The antibody Fv studied here covers a helical surface on a four helix bundle protein from Chloroflexota. This surface mixes exposed aromatic rings with charged side chains, most of them positive.

Target sequence: MPVQSLEEIEIFKLAEEISDKWWNIVSSWSPFAKDTIGKQLVRAVDSIGANIAESYGRYHFAEKINHLYYSRGSLYEAKFFARRALKRKLVDQATYDNMLGDLSKLAPMLNAYIKSKRTQKKNA

Starting heavy (VH) and light (VL) chains: VH: QVQLQQWGAGLLKPSETLSLTCAVYGGSISGYIWSWIRQPPGKGLEWIGEIDIFGDLDYNPSLKSRVTISVDTSKNQFSLKLSSVTAADTAVYYCARYRFRADGFGAQNWGQGTLVTVSS VL: DVVMTQSPLSLPVTPGEPASISCRSSQSLADELGMYMFDWYLQKPGQSPQLLIYLLDVRASGVPDRFSGSGSGTDFTLKISRVEAEDVGVYYCMQGNHSPKTFGQGTKVEIK

Modelled complex:
């Protein structure tokens, strides 16, 4: 049984906070921007937390680790679409820098969590 | 399951335009990054450039003035044009699908390669 | 451009033995998130390149678990825990953190 519920895991909580923040950023965009880049950006940032949740729900360490890798991949997708939003002037530089700051908080925590699960797999 | 097949003229004279086409089978061209890479005989790989899912281009600066990459979604194909070729452009040219997805990154699918020779 | 330098350039191996290939970049490949767009490719004789490892340490689909990638900063390693005959070919590292994307010069792995 897990030691913590999913909602108590700090990286999941942070991922949800960031997802809600980015949703609010996208919500003000034109219908065209929302339906193109906005849709992709929201999907990517939501997938960070969704893949953490999927990992939490898996029984085998190999599957848990794979979903954490998918969460890390979603971080890169989110960065990509945030950069596209900047280049298309949907966010200003200050907003973009803040979005990168959000991802910079998640990335080291996610890498540490992956390392922890790889260690647990070895010791199992 | 995705397969890339490529074709185009294999022998060119200096100053001509290299033109290659890559057809995508077993998958849609939409939603991926499409890259061209070349390999001079006996040498390593050189990235030429790519076009992303939004149609944004990124070209190797060494080739940027001469290169055009384009996509034809109705034919499920993408293409490379390289103008004003010289002997230095002799290489095997590869098309590739570059995945930029949470469950897979990198150039996961490659065409069979096309040897292009630039003669005098 | 980021220069990717592989060593060794030629690696004769005995099947069943471990092998290791080094790749060094001319500048740090950690992006602003501390993450690496770093791949390993294998080009078997007469074939197109095929992806082995992406995002530093993730095996591509269908790649045996005898292959592993690691590294940080400017220093990266591909390890093959037990070389098999089908592993012969030229191995390339590639960085995607900086445009243009650049490859190492290749490491030819062959049976001695």
């Amino acid at each position: 049984m897990p030691v913590q519920s999913l909602e108590e895991i700090e990286i999941f909580k942070l991922a949800e906070e960031i997802s809600d923040k980015w949703w609010n950023i996208v919500s003000s965009w034109s219908p065209f921007a929302k339906d193109t880049i906005g849709k992709q950006l929201v999907r990517a940032v939501d997938s960070i937390g969704a893949n953490i949740a999927e990992s939490y729900g898996r029984y085998h360490f190999a599957e848990k680790i794979n979903h954490l890798y998918y969460s890390r991949g979603s971080l890169y997708e989110a960065k990509f679409f945030a950069r596209r939003a900047l280049k298309r002037k949907l966010v200003d530089q200050a907003t973009y820098d803040n979005m990168l700051g959000d991802l910079s908080k998640l990335a080291p925590m996610l890498n540490a969590y992956i390392k922890s699960k790889r260690t647990q797999k070895k010791n199992a | 399951q995705v397969q890339l097949q490529q074709w185009g003229a294999g022998l060119l004279k200096p100053s001509e335009t290299l033109s290659l086409t890559c057809a995508v089978y077993g998958g849609s061209i939409s939603g991926y990054i499409w890259s061209w890479i070349r390999q001079p005989p006996g040498k390593g790989l050189e990235w030429i450039g790519e076009i992303d899912i939004f149609g944004d281009l990124d070209y190797n600066p060494s080739l940027k003035s001469r290169v055009t990459i384009s996509v034809d979604t109705s034919k499920n194909q993408f293409s490379l044009k390289l103008s004003s070729v010289t002997a230095a452009d002799t290489a095997v040219y590869y098309c590739a699908r570059y995945r930029f997805r949470a469950d897979g990154f990198g150039a996961q699918n490659w065409g069979q390669g096309t040897l292009v020779t630039v003669s005098s | 451009d980021v220069v990717m330098t592989q060593s060794p350039l030629s690696l004769p191996v005995t099947p069943g033995e471990p092998a290791s290939i080094s790749c060094r970049s001319s500048q740090s490949l950690a992006d602003e998130l501390g993450m690496y767009m770093f791949d390993w490719y294998l080009q078997k004789p007469g074939q197109s390149p095929q992806l082995l490892i992406y995002l530093l340490d993730v095996r591509a689909s269908g790649v045996p678990d005898r292959f592993s990638g690691s590294g940080s900063g400017t220093d990266f390693t591909l390890k093959i825990s037990r070389v098999e005959a089908e592993d012969v070919g030229v191995y390339y590292c590639m960085q995607g953190n900086h445009s243009p994307k650049t490859f190492g010069q290749g490491t030819k792995v062959e049976i001695k």

Numbering runs sequentially along each chain, not by an antibody scheme. Binder residues are marked heavy or light. All structures and binding effects come from computation, with none measured. Each mutant is compared with the parent sequence, the best design so far.

## Heavy 103 and light 35

What happens when heavy Asp103Asn in CDR-H3 is paired with light Met35Trp in CDR-L1?

Prediction: The pair is predicted to be very harmful. In the parent, heavy Asp103 rests on target Tyr70, while light Met35 fits against target Arg72, Tyr76 and Ala107. The mutant has no reliable pose. A rigid tryptophan may not fit where flexible methionine does, but either mutation could be responsible.

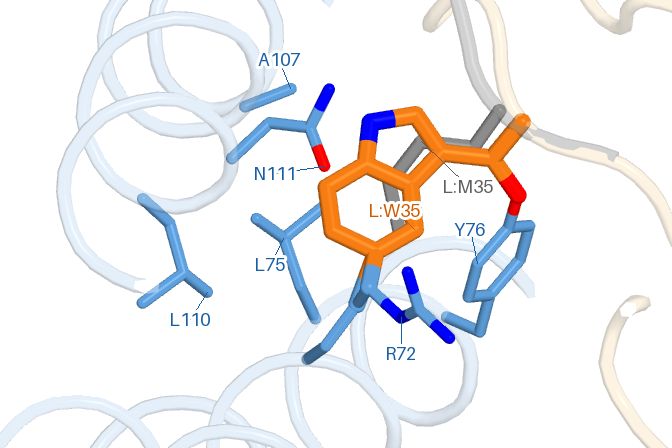
Light Met35Trp near target Arg72, Tyr76 and Ala107, with the old side chain gray, the new one orange and target residues blue. Only one of the repeated predictions is pictured each time, with dashes for its possible hydrogen bonds; only those that persist from model to model count as bonds in the text.

## Heavy 102 and 105

How does CDR-H3 respond to heavy Ala102Trp with heavy Phe105Pro?

Prediction: The mutant comes out behind in the prediction. Tryptophan keeps the backbone hydrogen bond to target Glu77 but loses alanine's contact with target Ser74. Proline only grazes target Tyr70, whereas phenylalanine lay against target Gly73 and Tyr76. Light Asp31 also lets go of that Tyr76. Lost packing is a plausible cause.

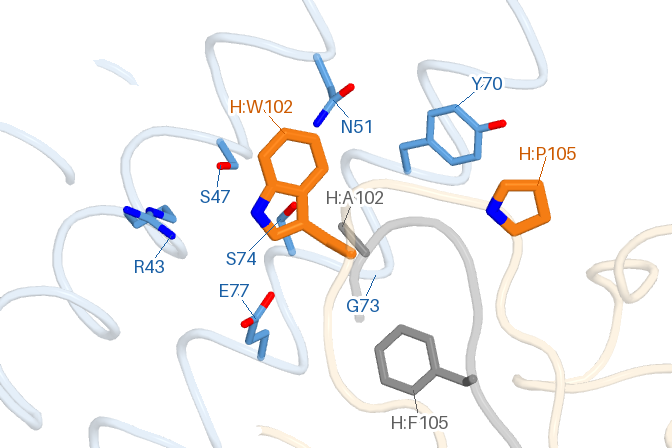
Heavy Ala102Trp and Phe105Pro with target Tyr70, Gly73, Ser74 and Glu77.

## Heavy 100 and 103

What do heavy Phe100Trp and Asp103Glu do together in CDR-H3?

Prediction: They are predicted to be harmless, with no clear gain. Tryptophan retains target Tyr76 and Phe80 but drops Glu77, and glutamate touches target Tyr70 as aspartate did. Light Met35 loses target Ala107. Keeping one side chain aromatic and the other acidic seems to preserve the essentials.

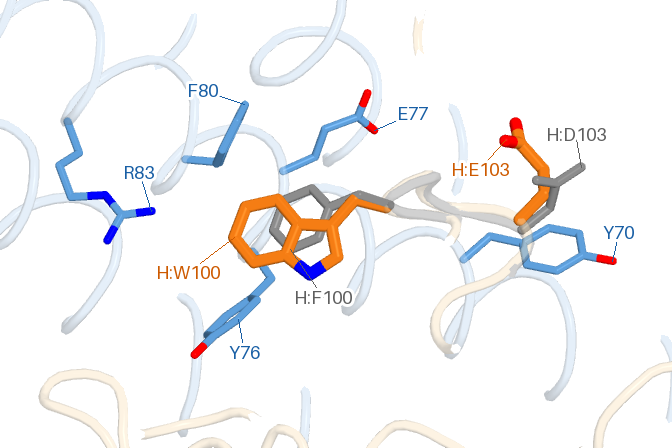
Heavy Phe100Trp and Asp103Glu with target Tyr70, Tyr76, Glu77 and Phe80.

## Heavy 101 and light 57

What follows from heavy Arg101His in CDR-H3 and light Asp57His in CDR-L2?

Prediction: Predicted affinity decreases sharply. In the parent, heavy Arg101 only brushes target Glu77, while light Asp57 forms a salt bridge with target Arg72. No dependable pose emerges for the mutant. Histidine cannot supply the negative charge for that bridge, a likely cost, though the two effects are not separated.

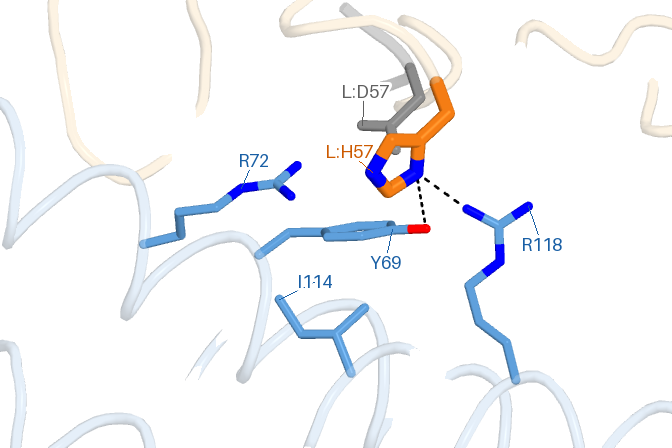
Light Asp57His with target Tyr69, Arg72 and Arg118.

## Light 57

What does light Asp57Glu do alone?

Prediction: It is computed to be unfavorable. Glutamate keeps the charge that pairs with target Arg72 and is just one carbon longer, yet the model cannot place this mutant with confidence. That leaves no contacts to explain the decline.

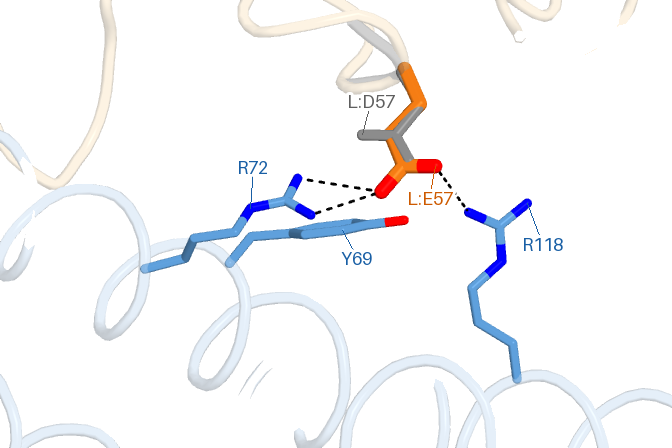
Light Asp57Glu with target Tyr69, Arg72 and Arg118.

## Heavy 103

How does the charge reversal heavy Asp103Lys fare?

Prediction: The mutant is far more likely to bind, by the model, and becomes the parent sequence. Lysine lies against target Tyr70 just as aspartate did, and light Asp31 actually loses its contacts with target Tyr76, so the contacts do not account for the gain. A long, positive side chain may suit a tyrosine ring better than an acid does.

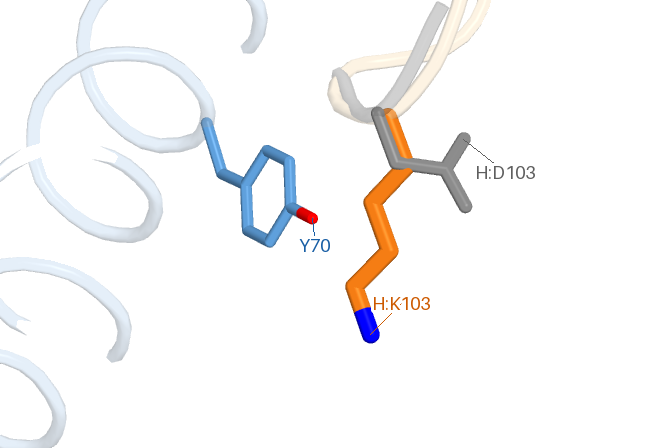
Heavy Asp103Lys beside target Tyr70.

## Light 57 with heavy Lys103

What does light Asp57Glu do in this new parent?

Prediction: Predicted affinity is essentially unchanged, and aspartate stays. Glutamate keeps the salt bridge to target Arg72, adds one to Arg118 and touches Tyr69. Extra contacts need not improve a design, and a mutation's effect can depend on the rest of the sequence.

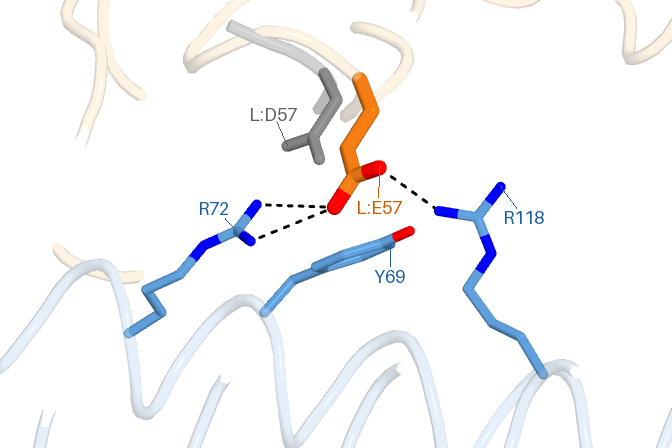
Light Asp57Glu among target Tyr69, Arg72 and Arg118.

## Heavy 105

What is the effect of heavy Phe105Thr in CDR-H3?

Prediction: It is computed to be strongly unfavorable, and the mutant lacks a trustworthy pose. The parent's ring covers target Gly73 and meets Tyr76. Glycine leaves a stretch of helix exposed, which a broad ring can probably cover better than threonine or the proline tried earlier.

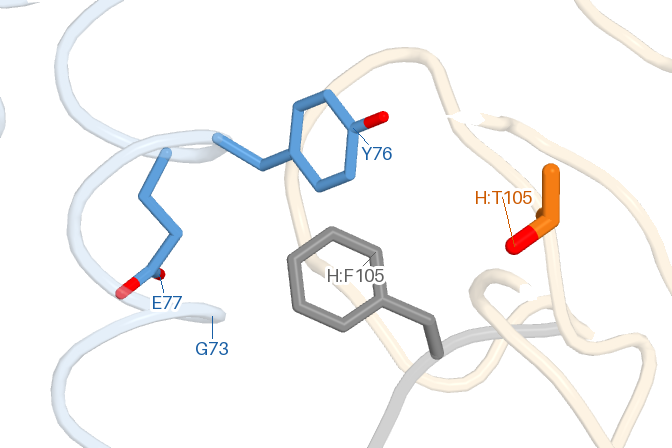
Heavy Phe105Thr, laid onto the parent's pose, with target Gly73, Tyr76 and Glu77.

## Heavy 33

What does heavy Ile33Phe do in CDR-H1?

Prediction: It is predicted to be helpful and is carried forward. Isoleucine has no consistent contact with the target, whereas phenylalanine reaches target Phe80. The longer reach and the packing of one ring against another probably explain the gain.

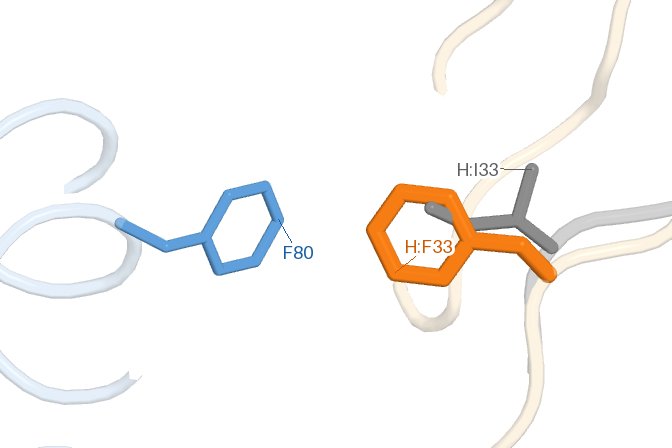
Heavy Ile33Phe beside target Phe80.

## Heavy 103 and light 57

What happens when heavy Lys103Asp accompanies light Asp57Glu?

Prediction: The mutant comes out far behind in the prediction. Heavy 103 still touches target Tyr70. Light 57, which in this parent bridges target Arg72 and Arg118, keeps only Arg72. Light Glu32 gains packing against target Lys79, but light Met35 loses target Leu75 and Ala107, and light Tyr36 loses its backbone hydrogen bond to target Tyr76. Undoing the lysine is the likelier cause.

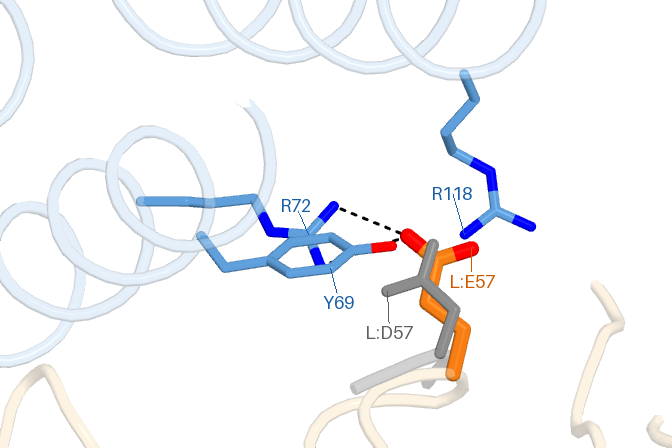
Light Asp57Glu near target Tyr69, Arg72 and Arg118.

## Light 57 with heavy Phe33

What if light Asp57Glu is the only mutation to this parent?

Prediction: It is computed to be neutral and is not kept. Glutamate holds target Arg72, gives up Arg118 and gains Tyr69. This points to heavy Lys103Asp as the source of the preceding drop.

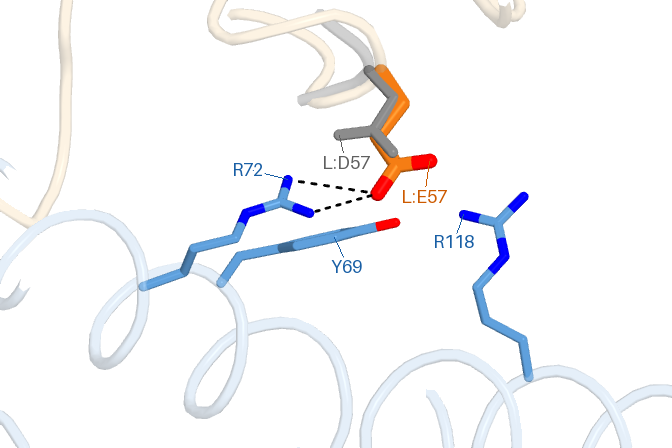
Light Asp57Glu alongside target Tyr69, Arg72 and Arg118.

## Light 55 and 58

How does CDR-L2 take light Leu55Arg with light Val58Pro?

Prediction: This mutant is less likely to bind, by the model. Arginine keeps leucine's backbone hydrogen bond to target Arg72 and its packing against target Tyr76. Proline meets target Tyr69 as valine did, and light Asp57 now touches it too. The contacts reveal no cause, though added positive charge near target Arg72 or strain from proline could contribute.

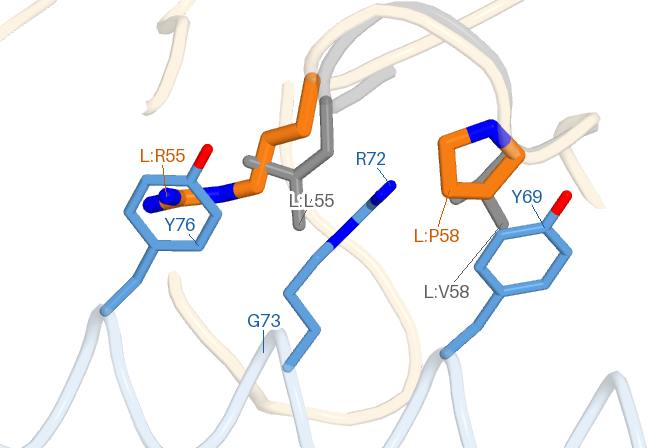
Light Leu55Arg and Val58Pro with target Tyr69, Arg72, Gly73 and Tyr76.

## Light 30

What comes of light Ala30Gln in CDR-L1?

Prediction: Predicted affinity stays about level, so the parent stands. Neither side chain makes lasting contact with the target, which probably explains the indifference. Elsewhere, light Asp31 gains packing with target Tyr76, while heavy Asp56 and light Met35 lose it with target Arg84 and Leu75, respectively.

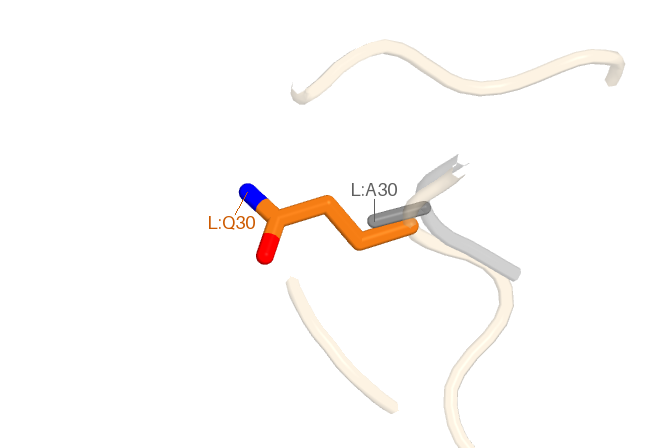
Light Ala30Gln, with no target residue close enough to draw.

## Light 37

What is the result of light Met37Leu in CDR-L1?

Prediction: It is predicted to be harmless but is not adopted. Leucine, similarly hydrophobic, still leans on target Tyr76, although the backbone hydrogen bond to it disappears. Light Asp31 picks up that tyrosine, light Met35 loses target Leu75, and heavy Asp56 loses its bridge to target Arg88. Either side chain seems adequate here.

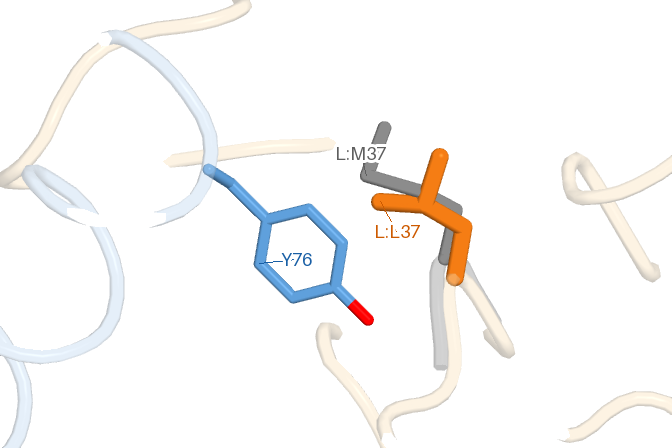
Light Met37Leu beside target Tyr76.

## Heavy 101 and light 97

What about heavy Arg101Gln in CDR-H3 with light Asn97Thr in CDR-L3?

Prediction: Predicted affinity increases, and both mutations enter the parent sequence. Heavy Arg101 sits near the like charge of target Arg43, while neutral glutamine only skims target Glu77. Light 97 has no regular target contact before or after, and heavy Ala102 loses target Tyr70. Relief of repulsion is plausible, but neither mutation is tested alone.

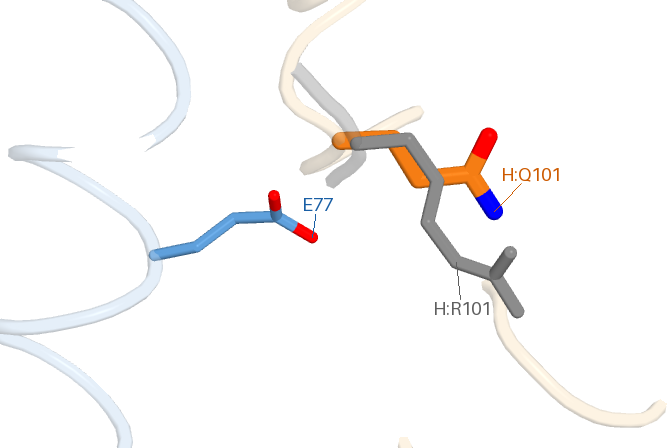
Heavy Arg101Gln near target Glu77.

## Heavy 100

How does heavy Phe100Val fare in CDR-H3?

Prediction: The mutant comes out behind in the prediction. Phenylalanine spans target Tyr76, Glu77 and Phe80, but valine scarcely reaches Glu77, and heavy Ala102 loses target Gly73. Since tryptophan was tolerated in an earlier pair, this position appears to need a large ring.

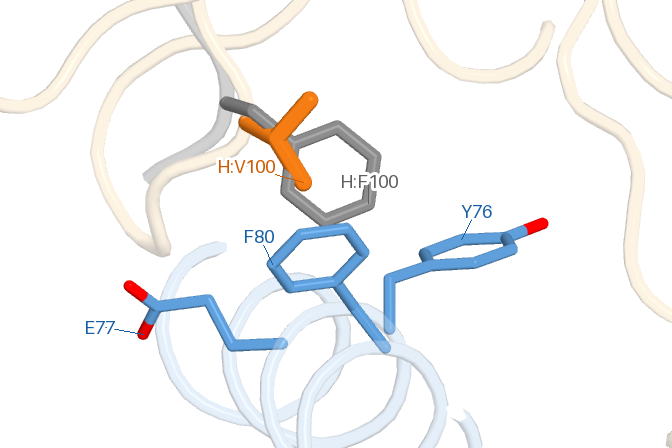
Heavy Phe100Val with target Tyr76, Glu77 and Phe80.

## What this target wants

The best design carries heavy Ile33Phe, Arg101Gln and Asp103Lys with light Asn97Thr. It comes out far ahead of the start in the prediction, with a confidently modelled interface.

Final sequence: VH: QVQLQQWGAGLLKPSETLSLTCAVYGGSISGYFWSWIRQPPGKGLEWIGEIDIFGDLDYNPSLKSRVTISVDTSKNQFSLKLSSVTAADTAVYYCARYRFQAKGFGAQNWGQGTLVTVSS VL: DVVMTQSPLSLPVTPGEPASISCRSSQSLADELGMYMFDWYLQKPGQSPQLLIYLLDVRASGVPDRFSGSGSGTDFTLKISRVEAEDVGVYYCMQGTHSPKTFGQGTKVEIK

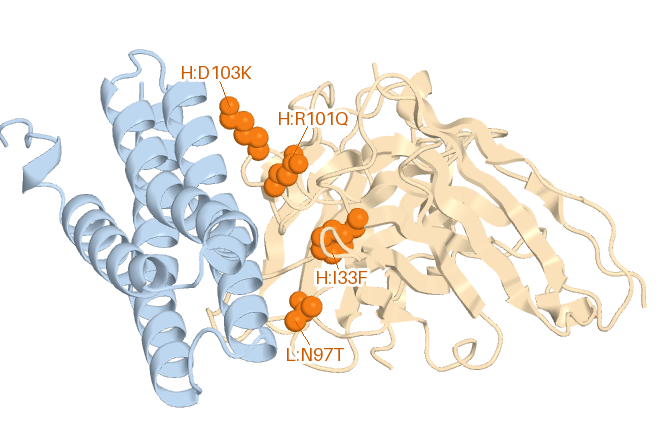
The final complex, with the target pale blue, the binder pale orange and side chains that differ from the start as orange spheres.

The predictions favor aromatic rings at heavy 33, 100 and 105, covering target Gly73, Tyr76 and Phe80, and lysine over aspartate at heavy 103 beside target Tyr70. They also favor an acid at light 57 facing target Arg72, with glutamate offering no advantage over aspartate. Neutral glutamine at heavy 101 is supported only together with light Thr97.

Light Met35, Met37 and Leu55 supply hydrophobic packing around target Tyr76, and heavy Ala102 hydrogen-bonds through its backbone to target Glu77. Other contacts are modelled but never varied: heavy Ile53 and Phe54 cover target Phe80 and Phe81, heavy Asp56 pairs with target Arg84, and light Asp31 and Glu32 pair with target Lys79.

The predictions argue against shrinking heavy Phe100 or Phe105 and against restoring aspartate at heavy 103. On the weaker evidence of paired mutations, they also discourage tryptophan at light 35 or heavy 102, histidine at light 57, and light Arg55 with Pro58.